User: What surface of the target does this binder cover? The target is an abortive infection protein-like C-terminal domain-containing protein from Vagococcus, and the design is a 64-residue minibinder.

Target: MIDNIEKHPNLAIGKAKELLESCAKTILDEMDIIYDKNIELTPLMKKVYSALELDVRSIDNNRKDAEVAIRILGNLTAITQNMAELRNAFGDGHGKNSTFRNLPSRYAELAVGTSTSVVHFIWKTYEDKIRK

Starting binder: SRRLLRFAIKFYEIMVELVAEEGIDFSQPYETFRDMYEFVARDPEDREELERRMAEILREVARR

Backbone model:
């Protein structure tokens, strides 16, 4: 409701990545799975998907389905990582400077929506794993 | 679990900040938080701490 708030889409994209990283680490810690504290998002999420992966041995004829589901989750993770890299290229690093404040807010909405969807999925998968 | 509680608090804080400061429509993330709340709140002590932190977060964001 506040129209004069200065919007920071790049900050929102960073927060979206932070949420996904934090959720992933929380789940791995709960499962006592060790990871490098400086792990990058993509390998971190691979560890989470492996740890939470449904028992593919119980789905012999559906091993392809499990592979497709893991690829879908990997693609969603990559979207979050790529949005964070897009922010970095526009705001910092080796690019030309500096008016990158113009990244349209729909990118922040995409990054936040993607990250929270993945967070929701891995949270529910973990919840189901420990409550059965 | 204390780790799950801490994450639920962090999730709430970031979502409230993003709504207040970025103006992003977050109806789906609040549905996500509701599921986290319901799971974490099964422990009465965790429920009490979560609700206390939620109130503190709202006050902090409102004062910015």
């Amino acid at each position: 409701m506040i129209d004069n708030i200065e919007k920071h889409p790049n900050l929102a994209i960073g927060k979206a990545k932070e949420l996904l990283e934090s959720c992933a680490k929380t789940i791995l810690d709960e499962m006592d799975i060790i990871y490098d504290k400086n792990i990058e998002l993509t390998p971190l999420m691979k560890k989470v998907y492996s740890a939470l992966e449904l028992d593919v041995r119980s789905i012999d004829n559906n091993r392809k389905d499990a592979e497709v589901a893991i690829r879908i989750l990997g693609n969603l993770t990559a979207i979050t990582q790529n949005m964070a890299e897009l922010r970095n290229a526009f705001g910092d690093g080796h690019g030309k400077n500096s008016t990158f404040r113009n990244l349209p807010s729909r990118y922040a909405e995409l990054a936040v929506g993607t990250s929270t969807s993945v967070v929701h999925f891995i949270w529910k998968t973990y919840e189901d794993k420990i409550r059965k | 679990s204390r780790r799950l509680l801490r994450f639920a608090i962090k999730f709430y804080e970031i979502m409230v900040e993003l709504v207040a400061e970025e103006g992003i429509d977050f109806s789906q993330p609040y549905e996500t938080f509701r599921d986290m709340y319901e799971f974490v709140a099964r422990d009465p002590e965790d429920r009490e701490e979560l609700e206390r932190r939620m109130a503190e977060i709202l006050r902090e964001v409102a004062r910015r």

Reply: It covers a mostly helical face formed by target residues K7 to E30 and E109 to I130. The binder's first helix runs along the earlier stretch and reaches the later one, where its second helix lies. All structures and binding changes here are computed predictions, not experimental observations. Each variant is made from the incumbent, the best design so far.

User: Would S to V at position 1, with F to L at position 7, be considered affinity-maturing?

Reply: No, predicted affinity erodes sharply. Binder F7, in the first helix, rests against target S22, C23, T26, V119 and W123, and the smaller leucine misses V119. At the binder's tip, valine cannot keep serine's hydrogen bond to target E30. Either loss could matter, and the starting design remains the incumbent.

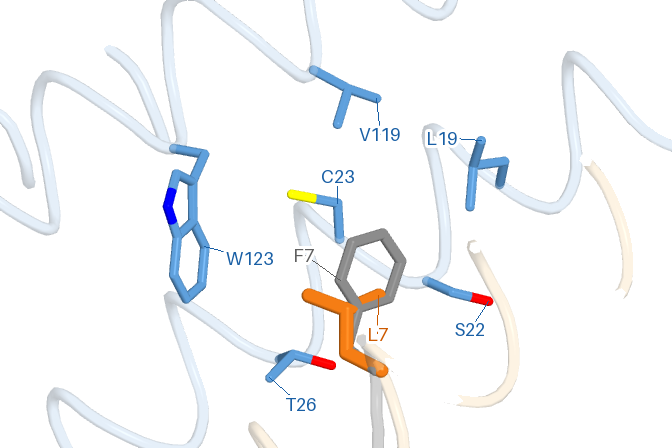
F to L at position 7, with the old side chain gray, the new one orange, and target residues including T26, V119 and W123 blue. Dashes in these pictures mark polar contacts in a single prediction; the discussion ignores those that don't recur across predictions.

User: True or false: L to K at position 18 would cost the binder some binding.

Reply: True, binding is predicted to fall. Binder L18, late in the first helix, touches target A12, K15 and V112, while lysine keeps only A12. The salt bridge from binder E17 to target K15 also disappears. A positive charge probably suits this nonpolar spot poorly, especially beside another lysine.

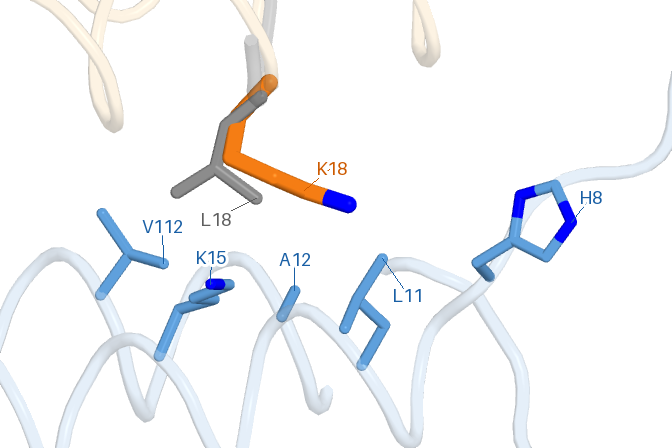
L to K at position 18, with target A12, K15 and V112.

User: Would F to I at position 39, with R to F at position 42, strengthen the grip?

Reply: No, the modelled grip weakens greatly. In the binder's second helix, F39 spans target W123, E127 and I130, whereas isoleucine reaches only E127. Binder R42 forms a salt bridge with that glutamate, and phenylalanine finds no lasting partner. Nonpolar and charged contacts go together, so neither replacement can be blamed alone.

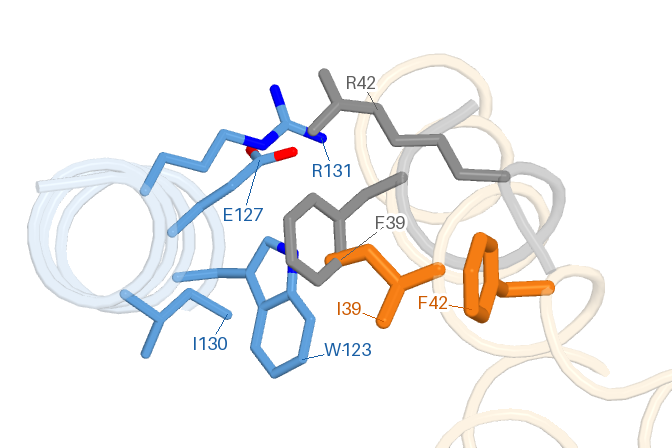
F to I at position 39 and R to F at position 42, with target W123, E127, I130 and R131.

User: Would M to L at position 36, with E to D at position 51, mature affinity?

Reply: No, computed affinity erodes. Leucine, like methionine, meets target W123 from the second helix, and position 51 in the third helix has no stable target partner either way. However, binder F7 loses target V119 and W123, and binder L4 loses target Y126. The pair may shift how the first helix sits.

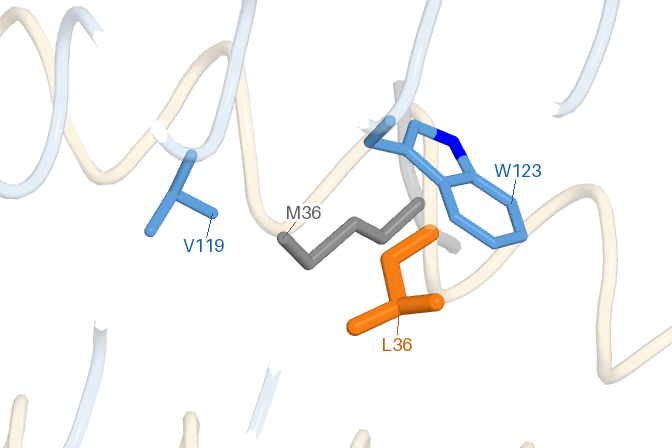
M to L at position 36, with target V119 and W123.

User: True or false: E to D at position 21 would cost some binding.

Reply: False; it gains predicted binding, and D21 is carried forward in the new incumbent. At the end of the first helix, glutamate only grazes target I5, E6 and K7. The shorter aspartate grazes these and K15. Nearby, binder I24 gains target V112 and binder F26 gains target G113, so the benefit may come indirectly from how the following loop settles.

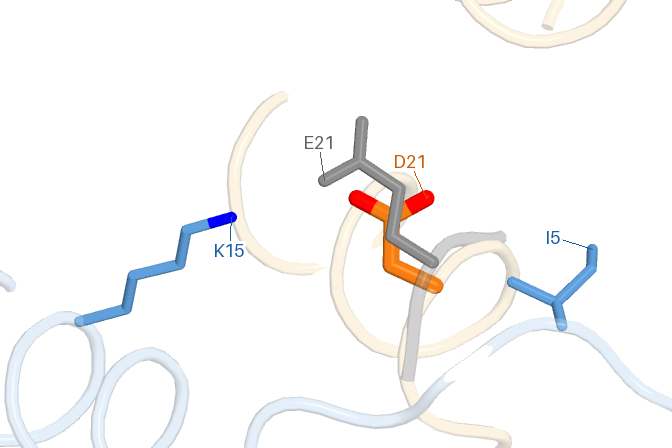
E to D at position 21, with target I5 and K15.

User: Would R to Y at position 42 strengthen the grip?

Reply: No, the grip is predicted to weaken. In this incumbent, binder R42 only brushes target E127, and tyrosine makes no persistent contact. Arginine may offer a loose attraction to the glutamate that a neutral ring cannot.

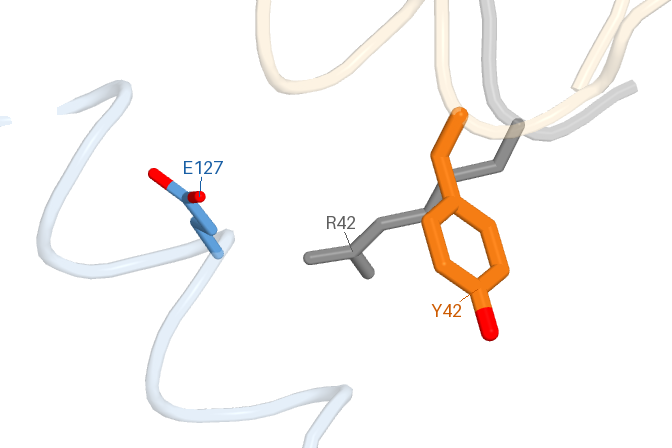
R to Y at position 42, with target E127.

User: Would R to H at position 3, with Q to L at position 28, count as affinity-maturing?

Reply: No, expected affinity drops. Early in the first helix, histidine still touches target D29 and E30 but lacks arginine's salt bridge to E30. In the second helix, leucine lies against target T116 and S117 but cannot make glutamine's hydrogen bonds to T116. Both give up polar interactions, and their shares of the loss are unclear.

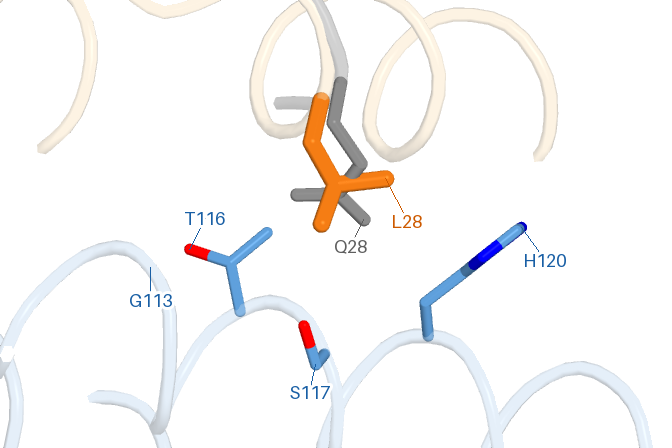
Q to L at position 28, with target G113, T116, S117 and H120.

User: True or false: S to K at position 1, with F to K at position 39, would cost some binding.

Reply: True, and the predicted loss is large. The binder cannot be placed reliably on the target, so its new contacts are unknown. Previously, binder S1 bonds to target E30 and binder F39 covers target W123, E127 and I130. Putting a charge in place of that ring is a plausible cause, though it is not isolated.

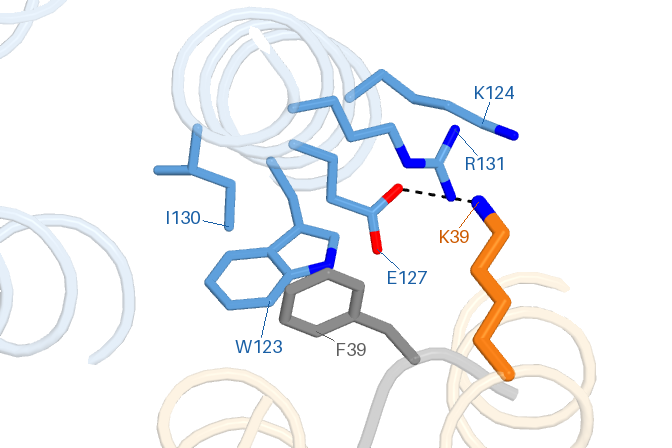
F to K at position 39, with target W123, K124, E127, I130 and R131.

User: Would I to L at position 24 tighten the binder's hold?

Reply: No, modelled binding stays roughly where it is, and the incumbent stands. Binder I24, in the loop between the first two helices, contacts target A108 and V112. Leucine meets target E109 instead, while binder K10 gains contact with target E18 and S22. An equally large nonpolar side chain seems acceptable here.

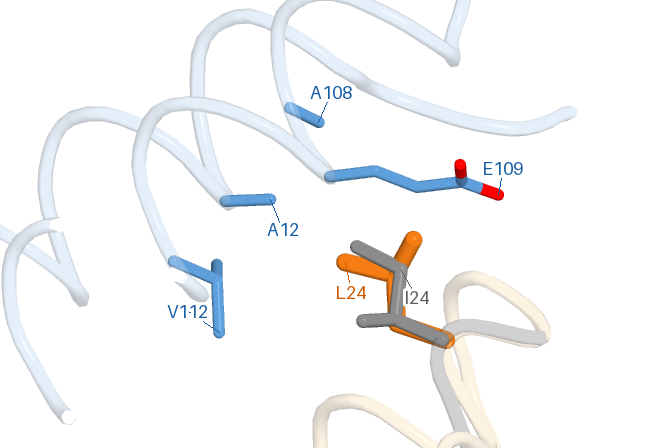
I to L at position 24, with target A108, E109 and V112.

User: Would F to M at position 11 be an affinity-maturing change?

Reply: No, it erodes predicted affinity severely. From the middle of the first helix, binder F11 bridges target L19, T116 and V119, while methionine retains only L19. Binder F7 also loses target V119 and W123. The broad, rigid ring probably seats this helix across both target stretches better than a flexible chain does.

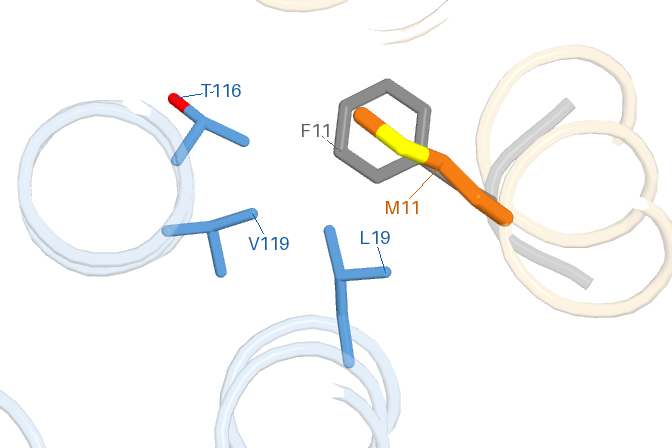
F to M at position 11, with target L19, T116 and V119.

User: True or false: I to V at position 24 would give up some binding.

Reply: True, computed binding declines. Like leucine, valine trades target A108 and V112 for E109, and this time binder F26 also loses target G113. Valine's smaller size may support the loop less well, but the contacts do not clearly explain why it fares worse than leucine.

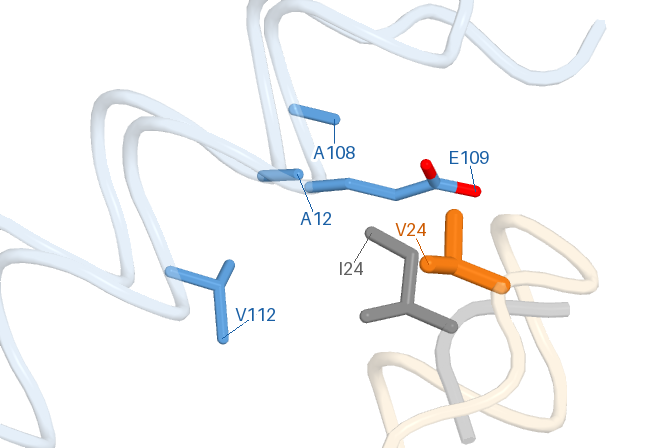
I to V at position 24, with target A108, E109 and V112.

User: Would F to V at position 26 strengthen the grip?

Reply: No, predicted binding is about level, so F26 stays. This binder loop residue touches target G113, while valine has no consistent partner. Binder Q28 also loses contacts with target T116. The ring appears dispensable, a reminder that a visible contact need not contribute much.

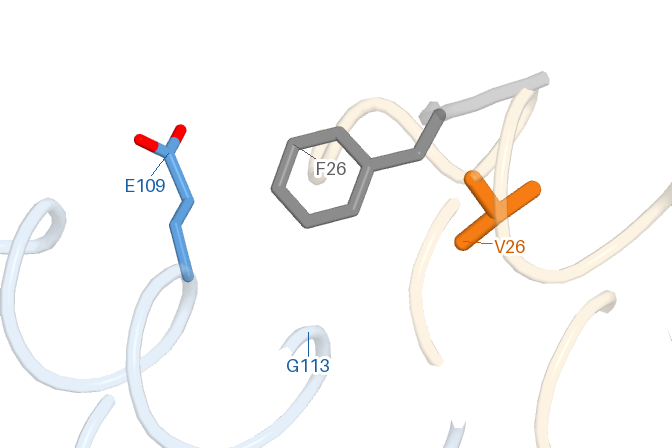
F to V at position 26, with target E109 and G113.

User: Would L to N at position 18 mature affinity?

Reply: No, modelled affinity falls steeply. Binder L18 sits against target A12 and V112, whereas asparagine only skims A12 and K15. Binder I24 loses V112 as well. Together with the lysine result, this suggests that the patch needs a nonpolar partner, and that even an uncharged polar group fits badly.

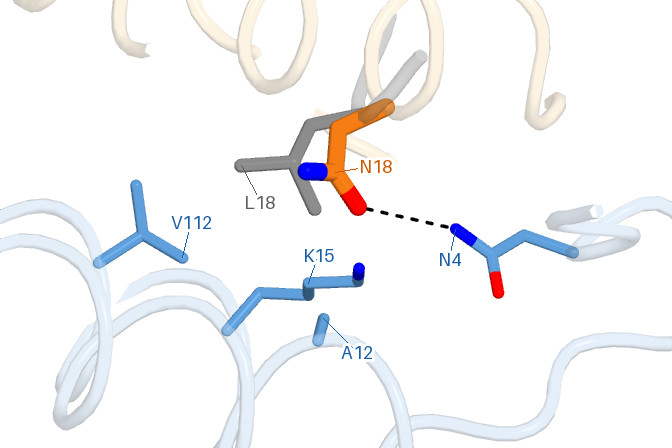
L to N at position 18, with target A12, K15 and V112.

User: True or false: R to Y at position 3 would cost some binding.

Reply: True, much of the predicted binding is lost. Tyrosine still lies against target D29 and E30, but the salt bridge to E30 is gone. The earlier histidine variant loses that bridge too, so this acidic patch seems to need positive charge as well as contact.

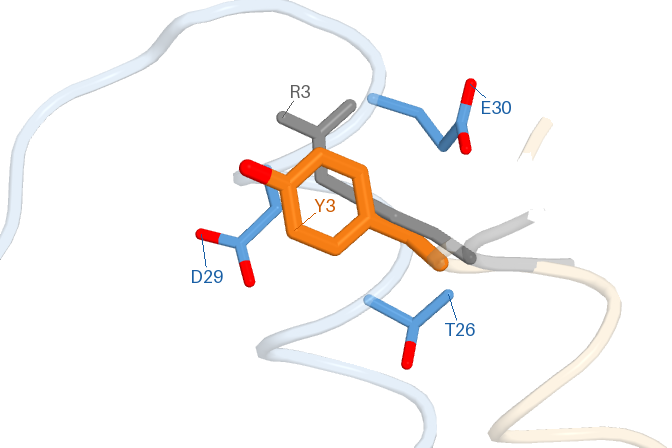
R to Y at position 3, with target T26, D29 and E30.

User: Would P to L at position 29, with D to V at position 35, strengthen the grip?

Reply: Yes, it strengthens predicted binding, and both replacements join D21 in the incumbent. In the second helix, proline touches target T116, and leucine extends that contact to V112. Valine stays against target K124 but gives up aspartate's salt bridge to it and hydrogen bond to target H120. Added nonpolar contact may outweigh those losses, although neither replacement can be credited alone.

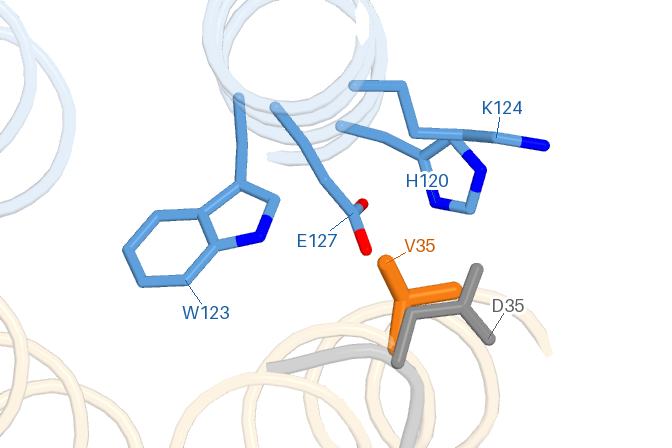
D to V at position 35, with target H120, W123, K124 and E127.

User: Would M to I at position 36, with F to V at position 39, be considered affinity-maturing?

Reply: No, computed affinity stays about flat, and the incumbent is unchanged. Isoleucine keeps target W123, while valine keeps W123 and E127 but loses I130. Binder F7 and F11 lose target V119, perhaps offset by new hydrogen bonds from binder Q28 to target G113 and S117. Unlike the earlier isoleucine at position 39, valine still reaches W123, which may help, though the accompanying replacements differ.

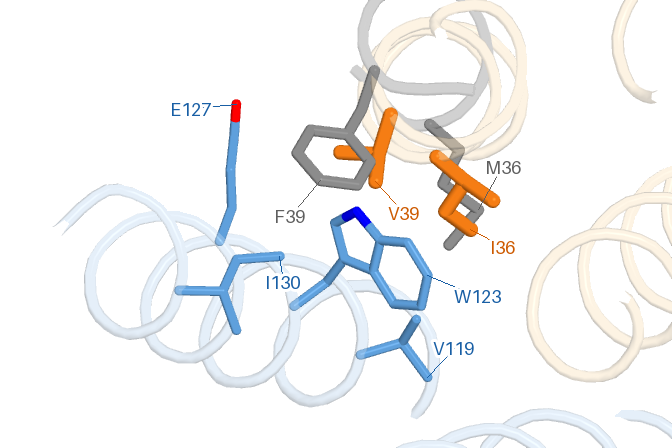
M to I at position 36 and F to V at position 39, with target V119, W123, E127 and I130.

User: True or false: I to T at position 14, with E to H at position 22, would cost some binding.

Reply: False; binding is predicted to hold about steady, and neither replacement is kept. In the first helix, binder I14 contacts target K15, E18 and L19, while threonine keeps only L19. Histidine preserves glutamate's contacts with target K7, H8 and A12, adding L11 and a hydrogen bond to the K7 backbone. A loss and a gain may cancel, or both may be minor.

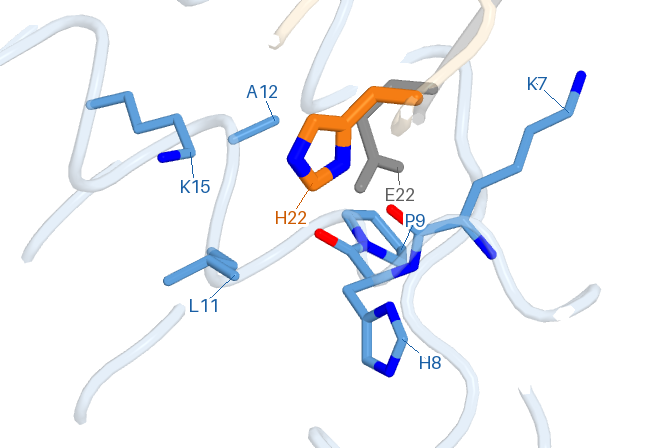
E to H at position 22, with target K7, H8, L11 and A12.

User: Which design comes out best overall?

Reply: It carries E to D at position 21, P to L at position 29 and D to V at position 35. Its predicted binding is far better than the starting design's, and its interface is modelled with confidence.

Final binder: SRRLLRFAIKFYEIMVELVADEGIDFSQLYETFRVMYEFVARDPEDREELERRMAEILREVARR

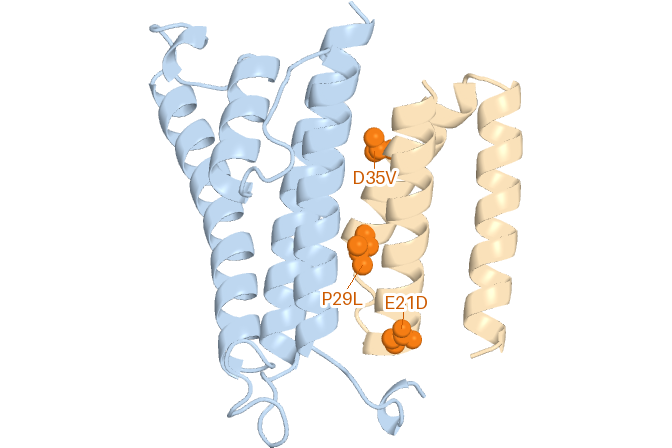
The final complex, with the target pale blue, the binder pale orange and side chains that differ from the start as orange spheres.

User: What does this target want from a binder?

Reply: The predictions favor a nonpolar face on the first helix, most clearly binder F11 against target L19 and V119, and binder L18 against target A12 and V112. They also favor a positive binder R3 beside target E30. Binder L4, F7, M36, F39 and V40 surround target W123, though none is tested alone, and isoleucine at 36 with valine at 39 is tolerated.

Elsewhere on the binder, they favor aspartate at 21, isoleucine or leucine at 24, and the pairing of L29 with V35, while position 26 can do without its ring. They argue against polar or charged side chains at 18, methionine at 11, valine at 24, and tyrosine at 3 or 42. Lysine at 39 also looks risky, though that evidence comes from a paired change.